Engineer: The target is the exodeoxyribonuclease 7 small subunit from Erysipelotrichaceae: MENKMTFRERMNRLDTVVNQLERNEVELEDAIDLLKEALTIVKSCDEQLQGFEAQVAQLIGDEGEAEHE

The starting design is an antibody Fv: VH: QVQLQQPGTELVKPGASVKLSCKASGYTFTNSDMHWVKQRPGQGLEWIGHINAGSGDTNYNEKFKRMATLTVDKSSSTAYMQLSSLTSEDSAVYYCARSLVPGSVLLKYWGQGTSVTVSS VL: EIQMTQTTSSLSASLGDRVTISCRASQDLDGNLNWYQQKPDGTVKLLIYYADNLASGVPSRFSGSGSGTDYSLTISNLEQEDIATYFCQQVLSTPWTFGGGTKLEIK

The two are predicted to dock like this:
């Protein structure tokens, strides 16, 4: 928990990288590495959101089970 | 093209301070973080901290916070690390390394390191 | 603070070999791991970032893999210039920490 990057921290890192790419102040090879970094962060954010969605679905399912039993 | 110049050696007395320099060229100095890394002989690398060369904001490894101070001089494109109250455990090679942009975790460009020797 | 372990401190291999260097973290890194090469003259170079992305300008014989707590750097077709010490680094949380290094020698 303390050792894992939060969603906000991931988004901040992504925002910084994207803004730098938009300013076009880096050489081509560095821009490619920055783009790969950004895409990796995007993938990690998507996985984190999918994990959150699964937790919400389980909580709703657990409540539904209790109510119907 | 991107270069980070560090002096090769520094000889220091115990209890003294040293200010290590890292002169940058070949990129926009104020548009990156400068990181500092310690390497003692036969041991791994230790991250000391970084400074945003544009804003001057710093982030330190707690282990080094009491002895290391990071600064920059924008006009000379030079980053500095001051180490204070040195002991023999501080004898090491100290690298500067540049992130591609602020907040990036990619330390793509490194200086050659400064070998600091704290004499007994 | 996240502990990084490279169990093999020294490794000897022949030219043309496939070599694998391992790195283990004390907790799940979620791919937040970089690899660096340090040449004998002290020169340091970023090889791999985020576990498996090859840095621009690095030869394609280098590759990274792994997830969770276990990561590997592979060098296919070992060349003389690959004599170096290799370090993994976690970039999940500060303080960033490095493995102890694996020194690679030819023959």
């Amino acid at each position: 928990m303390e050792n894992k990057m939060t969603f906000r921290e991931r988004m901040n890192r992504l925002d910084t990288v994207v803004n730098q790419l938009e300013r076009n102040e880096v050489e081509l090879e560095d821009a490619i590495d920055l783009l790969k970094e950004a895409l990796t962060i995007v993938k990690s954010c998507d996985e984190q959101l999918q994990g959150f969605e699964a937790q919400v679905a389980q909580l709703i399912g657990d409540e539904g089970e209790a109510e119907h039993e | 093209q991107v270069q980070l110049q560090q002096p090769g050696t520094e000889l220091v007395k115990p209890g003294a301070s040293v200010k290590l320099s890292c002169k940058a060229s070949g990129y926009t100095f104020t548009n990156s973080d400068m990181h500092w890394v310690k390497q003692r002989p036969g041991q791994g690398l230790e991250w000391i901290g970084h400074i945003n060369a544009g804003s001057g904001d710093t982030n330190y490894n707690e282990k080094f916070k009491r002895m290391a101070t990071l600064t920059v001089d924008k006009s000379s494109s030079t980053a500095y690390m001051q180490l204070s109250s040195l002991t023999s455990e501080d004898s090491a090679v100290y690298y500067c390394a540049r992130s591609l942009v602020p907040g990036s975790v990619l330390l793509k460009y490194w200086g050659q390191g400064t070998s600091v020797t704290v004499s007994s | 603070e996240i502990q990084m372990t490279q169990t093999t401190s020294s490794l000897s291999a022949s030219l043309g070999d496939r070599v694998t260097i391992s790195c283990r973290a004390s907790q799940d890194l979620d791919g937040n791991l970089n690899w660096y090469q340090q040449k004998p003259d002290g020169t340091v170079k970023l090889l791999i970032y985020y576990a498996d992305n090859l840095a621009s300008g690095v030869p394609s014989r280098f590759s990274g893999s792994g997830s969770g707590t276990d990561y590997s750097l592979t060098i296919s077709n070992l060349e003389q210039e690959d004599i170096a010490t290799y370090f993994c680094q976690q970039v999940l949380s500060t303080p960033w920490t490095f493995g102890g290094g694996t020194k690679l020698e030819i023959k």

How does it sit?

Analyst: All structures and binding outcomes here are predicted, not measured. Numbering is sequential along each chain. Heavy CDR3 lies against the target's helices, meeting hydrophobic Val17 and Leu34 and acidic Asp30, Asp33 and Glu37. Light CDR2 runs from target Glu29 to Thr40, while light CDR1 and CDR3 reach the target's N-terminal loop, Arg10 and Arg13.

Engineer: Heavy Val101 touches target Val17, Gln20 and Leu34, and heavy Val105 touches Arg13 and Glu37. Does isoleucine in place of both improve affinity?

Analyst: No, predicted affinity drops. The complex has no reliable pose; perhaps one or both sites lack room for another carbon.

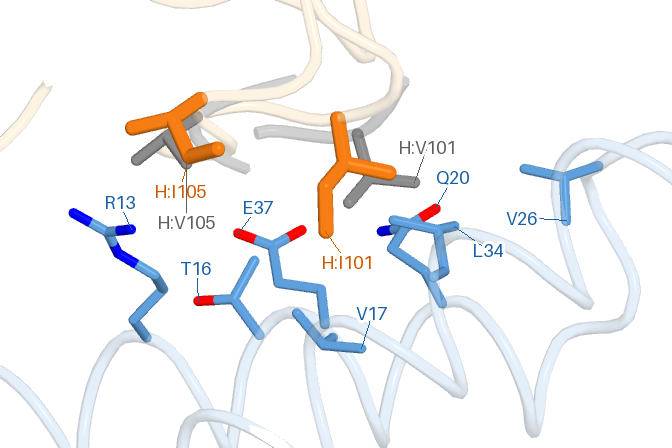
Isoleucine in place of heavy Val101 and Val105 near target Arg13, Val17 and Leu34, with old side chains gray, new ones orange and target residues blue. In every panel, a dashed line is a polar contact in that particular model; the discussion ignores those that don't recur across predictions.

Engineer: Heavy Lys108 pairs with target Asp30 and Asp33, heavy Tyr109 hydrogen-bonds to Asp30, and light Ser93 touches Asn3. Would aspartate, leucine and threonine in their respective places disrupt binding?

Analyst: Yes, predicted binding is severely disrupted. No clear pose emerges. An acid facing two target acids is a likely contributor.

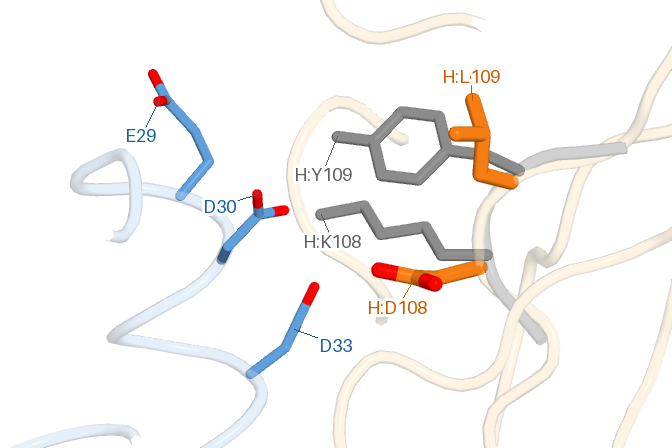
Aspartate in place of heavy Lys108 and leucine in place of heavy Tyr109, near target Asp30 and Asp33.

Engineer: Light Tyr49, in the framework, hydrogen-bonds to target Asp33 and rests against Lys36. True or false: valine there, with tryptophan in place of heavy Tyr109, changes binding very little.

Analyst: False; modelled binding deteriorates. The pose is uncertain, but both mutations remove hydroxyls suited to the target's aspartates.

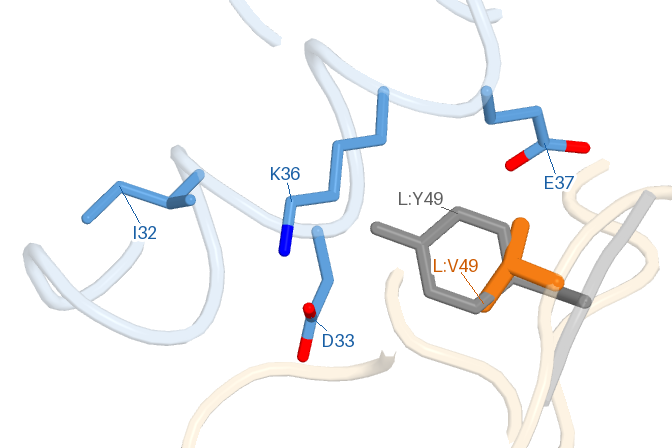
Valine in place of light Tyr49, near target Asp33 and Lys36.

Engineer: Heavy Pro102 touches target Gln20, and light Ser56 hydrogen-bonds to Glu29 and Asp33. Does a variant with alanine in place of Pro102 and methionine in place of Ser56 outperform the start?

Analyst: It does, in the prediction, and becomes the working design. Alanine still meets Gln20. Methionine gives up serine's side-chain hydrogen bonds but reaches target Ile32, and that hydrophobic contact may explain the gain.

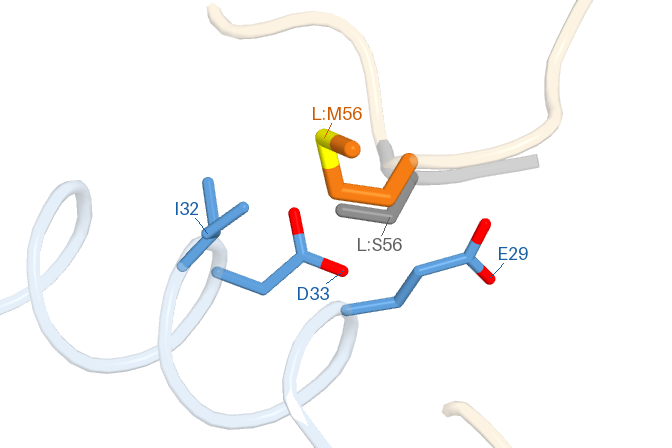
Methionine in place of light Ser56, near target Glu29, Ile32 and Asp33.

Engineer: Light Asp30 pairs with target Arg10. Does glutamate there improve affinity, together with lysine in place of light Tyr49, which holds target Asp33?

Analyst: No, computed affinity drops sharply. There is no dependable pose. Lysine could pair with Asp33, but it lacks the ring and may repel target Lys36.

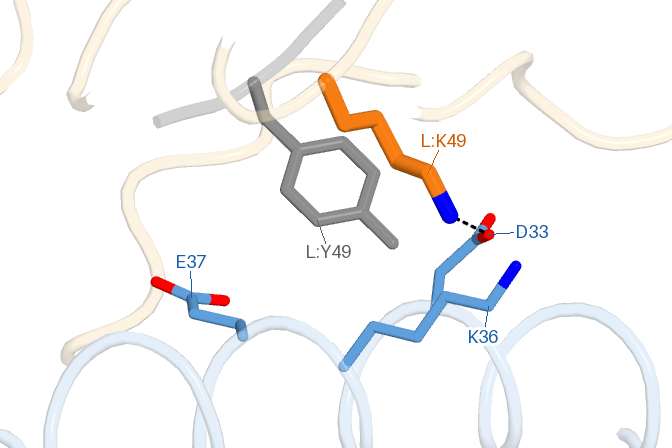
Lysine in place of light Tyr49, near target Asp33 and Lys36.

Engineer: Heavy Leu106 lies against target Asp33 and Glu37, light Ala55 grazes Asp33, and light Thr94 makes no lasting contact. Would isoleucine, tryptophan and isoleucine, respectively, disrupt binding?

Analyst: Yes, predicted binding suffers. The new residues add no contacts, while light Met56 loses target Ile32 and light Asn53 loses Thr40. Light CDR2 may be slightly displaced.

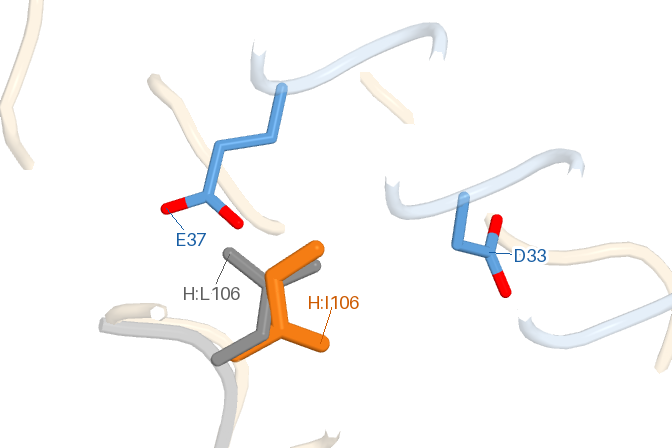
Isoleucine in place of heavy Leu106, near target Asp33 and Glu37.

Engineer: Heavy Leu100 nestles against target Asp30 and Leu34; light Ser93 now has no steady partner. True or false: phenylalanine in place of Leu100 and valine in place of Ser93 change little.

Analyst: False; modelled binding deteriorates badly. No firm pose remains. The ring may fit poorly in leucine's space.

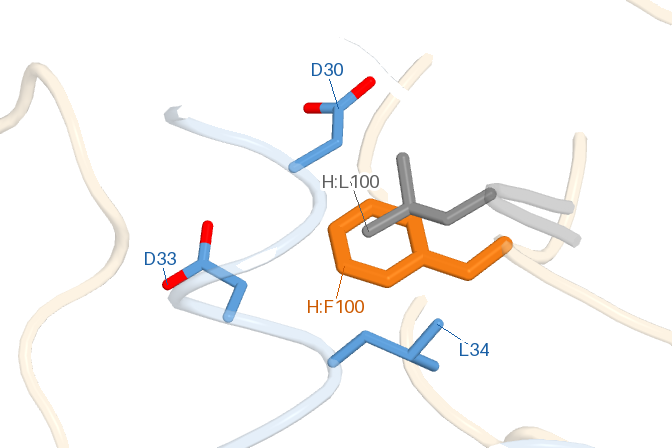
Phenylalanine in place of heavy Leu100, near target Asp30 and Leu34.

Engineer: Heavy Tyr109 and light Tyr49 still hydrogen-bond to target Asp30 and Asp33. Do phenylalanine in place of Tyr109 and arginine in place of Tyr49 outperform the working design?

Analyst: No, they are predicted to underperform greatly. The pose is unresolved. As with lysine, positive charge seems no substitute for Tyr49, though losing the Tyr109 hydroxyl could also matter.

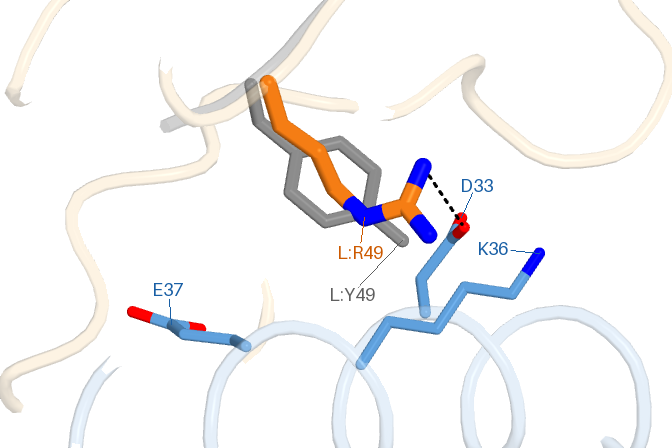
Arginine in place of light Tyr49, near target Asp33 and Lys36.

Engineer: Does affinity improve with leucine in place of heavy Lys108, the partner of target Asp30 and Asp33, and arginine in place of light Gln27, which hydrogen-bonds to Asn3?

Analyst: No, expected affinity falls. Leucine only brushes the aspartates, and arginine touches Asn3 without the hydrogen bond. Losing two salt bridges probably costs most.

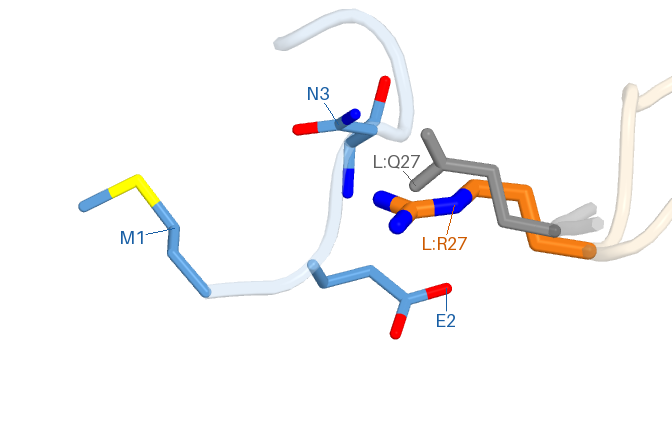
Arginine in place of light Gln27, near target Glu2 and Asn3.

Engineer: Heavy Val105 touches target Arg13, and its backbone bonds to Glu37. Would aspartate there disrupt binding, alongside asparagine in place of light Ala55, at the edge of target Asp33?

Analyst: Yes, heavily, in the prediction. Asparagine stays peripheral. Aspartate gains a salt bridge to Arg13 but sits close to Glu37, and that repulsion may outweigh it.

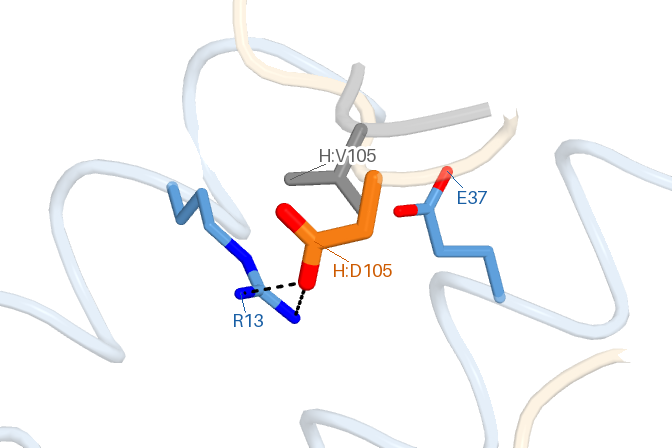
Aspartate in place of heavy Val105, near target Arg13 and Glu37.

Engineer: Heavy Asn31 now hydrogen-bonds to target Asn24, and heavy Leu106 covers Asp33 and Glu37. True or false: valine in place of Asn31 and alanine in place of Leu106 change little.

Analyst: False; computed binding is far weaker. No pose is convincing. Valine cannot make that hydrogen bond, and alanine may leave a gap.

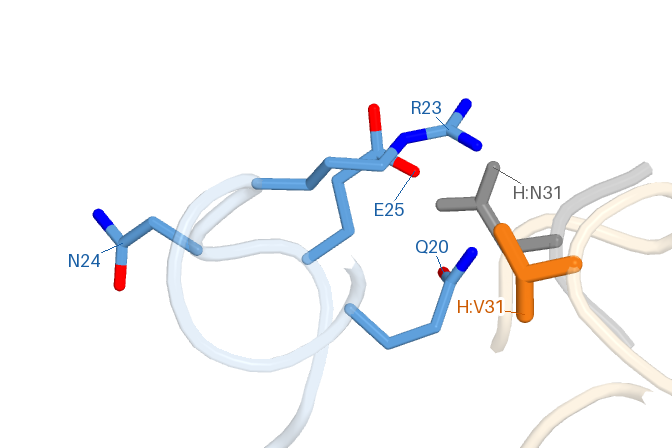
Valine in place of heavy Asn31, near target Gln20 and Asn24.

Engineer: Heavy Ala102 meets target Gln20, light Met56 meets Ile32, and light Asp30 pairs with Arg10. Does restoring proline and serine, with valine in place of light Asp30, outperform the working design?

Analyst: No, it underperforms in the prediction. Serine regains its hydrogen bonds, but the contacts with Ile32 and Arg10 go, and proline merely skims target Thr16. Any of these losses could contribute.

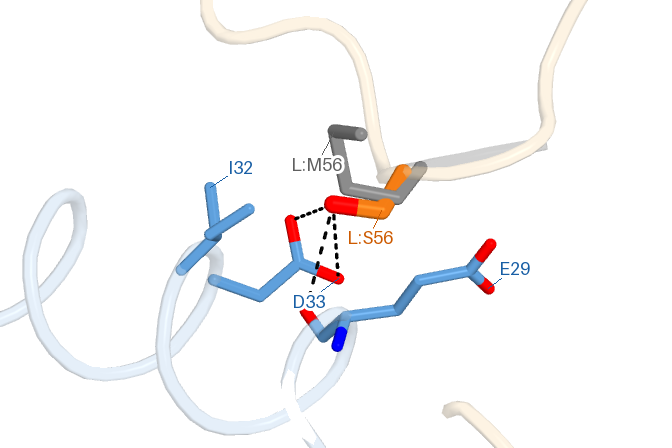
Serine in place of light Met56, near target Glu29, Ile32 and Asp33.

Engineer: Does affinity improve if that valine in place of light Asp30 comes instead with proline in place of heavy Val105, whose backbone bonds to target Glu37?

Analyst: No, predicted affinity drops. The pose shifts and valine finds no steady partner. Proline has no backbone NH to offer Glu37, which probably compounds the lost Arg10 salt bridge.

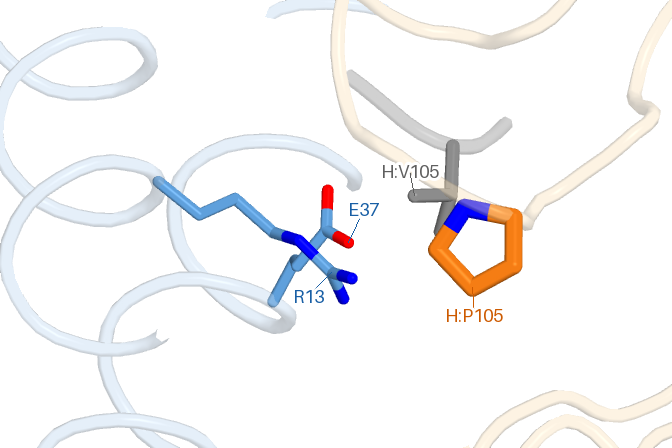
Proline in place of heavy Val105, near target Arg13 and Glu37.

Engineer: Heavy Asn31, light Gln27 and light Asn32 hydrogen-bond to target Asn24, Asn3 and Arg13. Would glutamine, asparagine and aspartate in their respective places disrupt binding?

Analyst: No, they enhance predicted binding, and all three join the working design. Heavy Gln31 only touches Asn24 and light Asn27 lets go, but light Asp32 forms salt bridges with both Arg10 and Arg13. That charge match is the likeliest source of the gain.

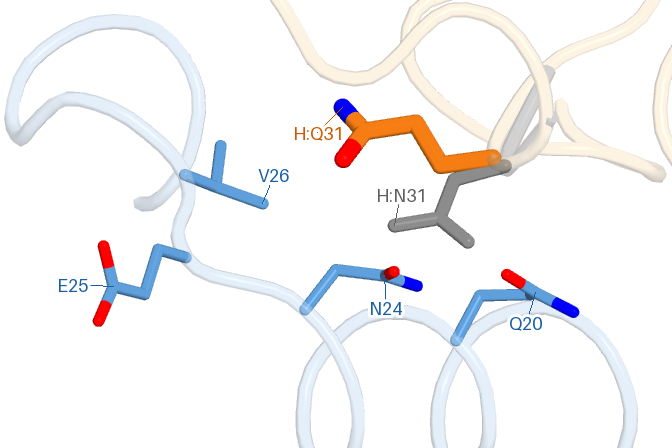
Glutamine in place of heavy Asn31, near target Gln20, Asn24 and Glu25.

Engineer: Heavy Leu100 and Leu106 lie along the target helix from Asp30 to Glu37. True or false: tryptophan in place of Leu100 and phenylalanine in place of Leu106 change little.

Analyst: False; modelled binding worsens greatly. No trustworthy pose appears, plausibly because large rings crowd the helix.

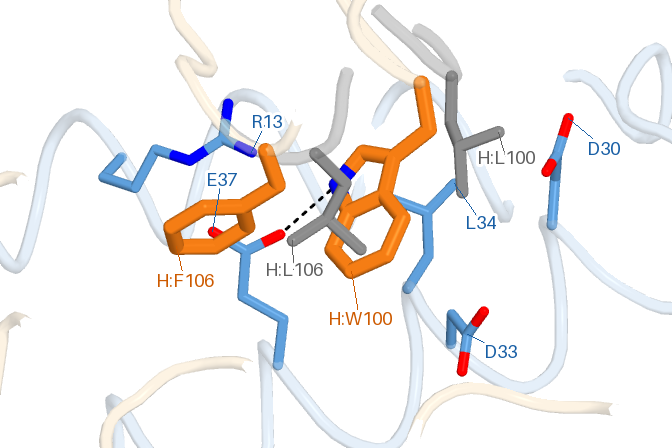
Tryptophan in place of heavy Leu100 and phenylalanine in place of heavy Leu106, near target Leu34 and Glu37.

Engineer: Light Leu54 bonds through its backbone to target Lys36. Does asparagine there, with glutamate in place of heavy Leu100 beside target Asp30 and Leu34, outperform the working design?

Analyst: No, it is predicted to fall far short. Asparagine keeps the backbone bond. Glutamate keeps leucine's contacts but brings negative charge beside target Asp30, the probable penalty.

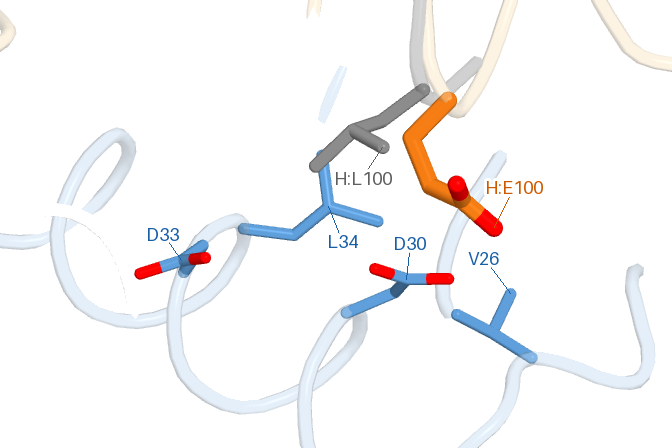
Glutamate in place of heavy Leu100, near target Asp30 and Leu34.

Engineer: Heavy Leu106 rests on target Asp33 and Glu37, and light Leu29 grazes Arg10. Do glutamine in place of Leu106 and tyrosine in place of Leu29 improve affinity?

Analyst: Yes, predicted affinity improves, and both are kept. Glutamine hydrogen-bonds to Glu37 and the Asp33 backbone, which isoleucine, alanine and phenylalanine side chains cannot do. Tyrosine settles against target Asn3, and its neighbors gain backbone bonds there. Either mutation may offset the lost salt bridge between heavy Lys108 and Asp33.

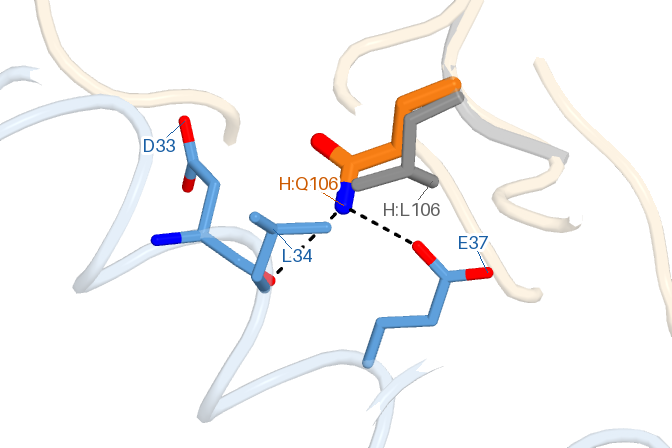
Glutamine in place of heavy Leu106, near target Asp33 and Glu37.

Engineer: Heavy Gln31 touches target Asn24, and light Leu92 touches Asn3 and Met5. Would glutamate in place of Gln31 and serine in place of Leu92 disrupt binding?

Analyst: Yes, computed binding weakens. Glutamate still touches Asn24, but serine retains only a backbone bond to target Arg13. Light CDR1 also loses backbone bonds to Asn3, suggesting that leucine helps steady the target's N-terminal loop.

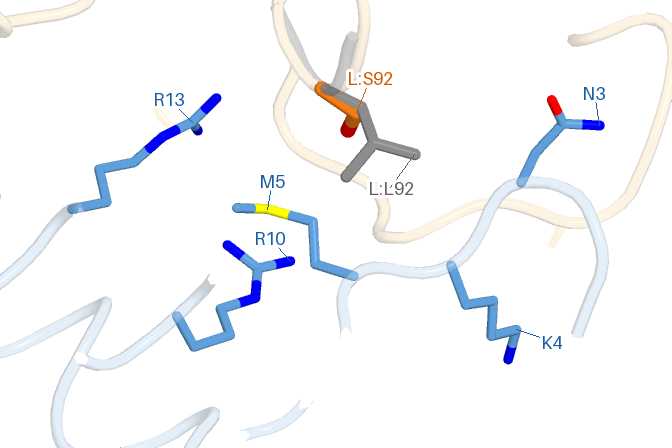
Serine in place of light Leu92, near target Asn3, Met5 and Arg13.

Engineer: Which design is best overall?

Analyst: The one carrying heavy Gln31, Ala102 and Gln106 with light Asn27, Tyr29, Asp32 and Met56. Its interface is modelled confidently, and it is predicted to bind far better than the start: VH: QVQLQQPGTELVKPGASVKLSCKASGYTFTQSDMHWVKQRPGQGLEWIGHINAGSGDTNYNEKFKRMATLTVDKSSSTAYMQLSSLTSEDSAVYYCARSLVAGSVQLKYWGQGTSVTVSS VL: EIQMTQTTSSLSASLGDRVTISCRASNDYDGDLNWYQQKPDGTVKLLIYYADNLAMGVPSRFSGSGSGTDYSLTISNLEQEDIATYFCQQVLSTPWTFGGGTKLEIK

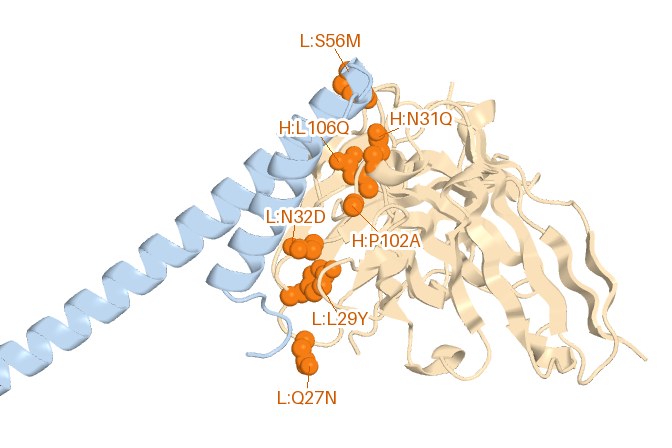
The final complex, with the target pale blue, the binder pale orange and side chains that differ from the start as orange spheres.

Engineer: What does this target want from a binder?

Analyst: Mutations always come in groups here, so individual roles are inferred. For the target's acidic Asp30, Asp33 and Glu37, the predictions favor hydrogen-bond donors and a well-placed positive charge: heavy Gln106, Lys108 and Tyr109, light Tyr49, and the backbone of heavy Val105. For target Arg10 and Arg13, they favor aspartates at light 30 and 32. They also favor fitted hydrophobic contacts: heavy Leu100 and Val101 on target Leu34, light Met56 on Ile32, and light Leu92 on Met5, with light Tyr29 against Asn3. They disfavor acids at heavy 100, 105 and 108, large rings at heavy 100 and 106, proline at heavy 105, and replacing either tyrosine that holds a target aspartate.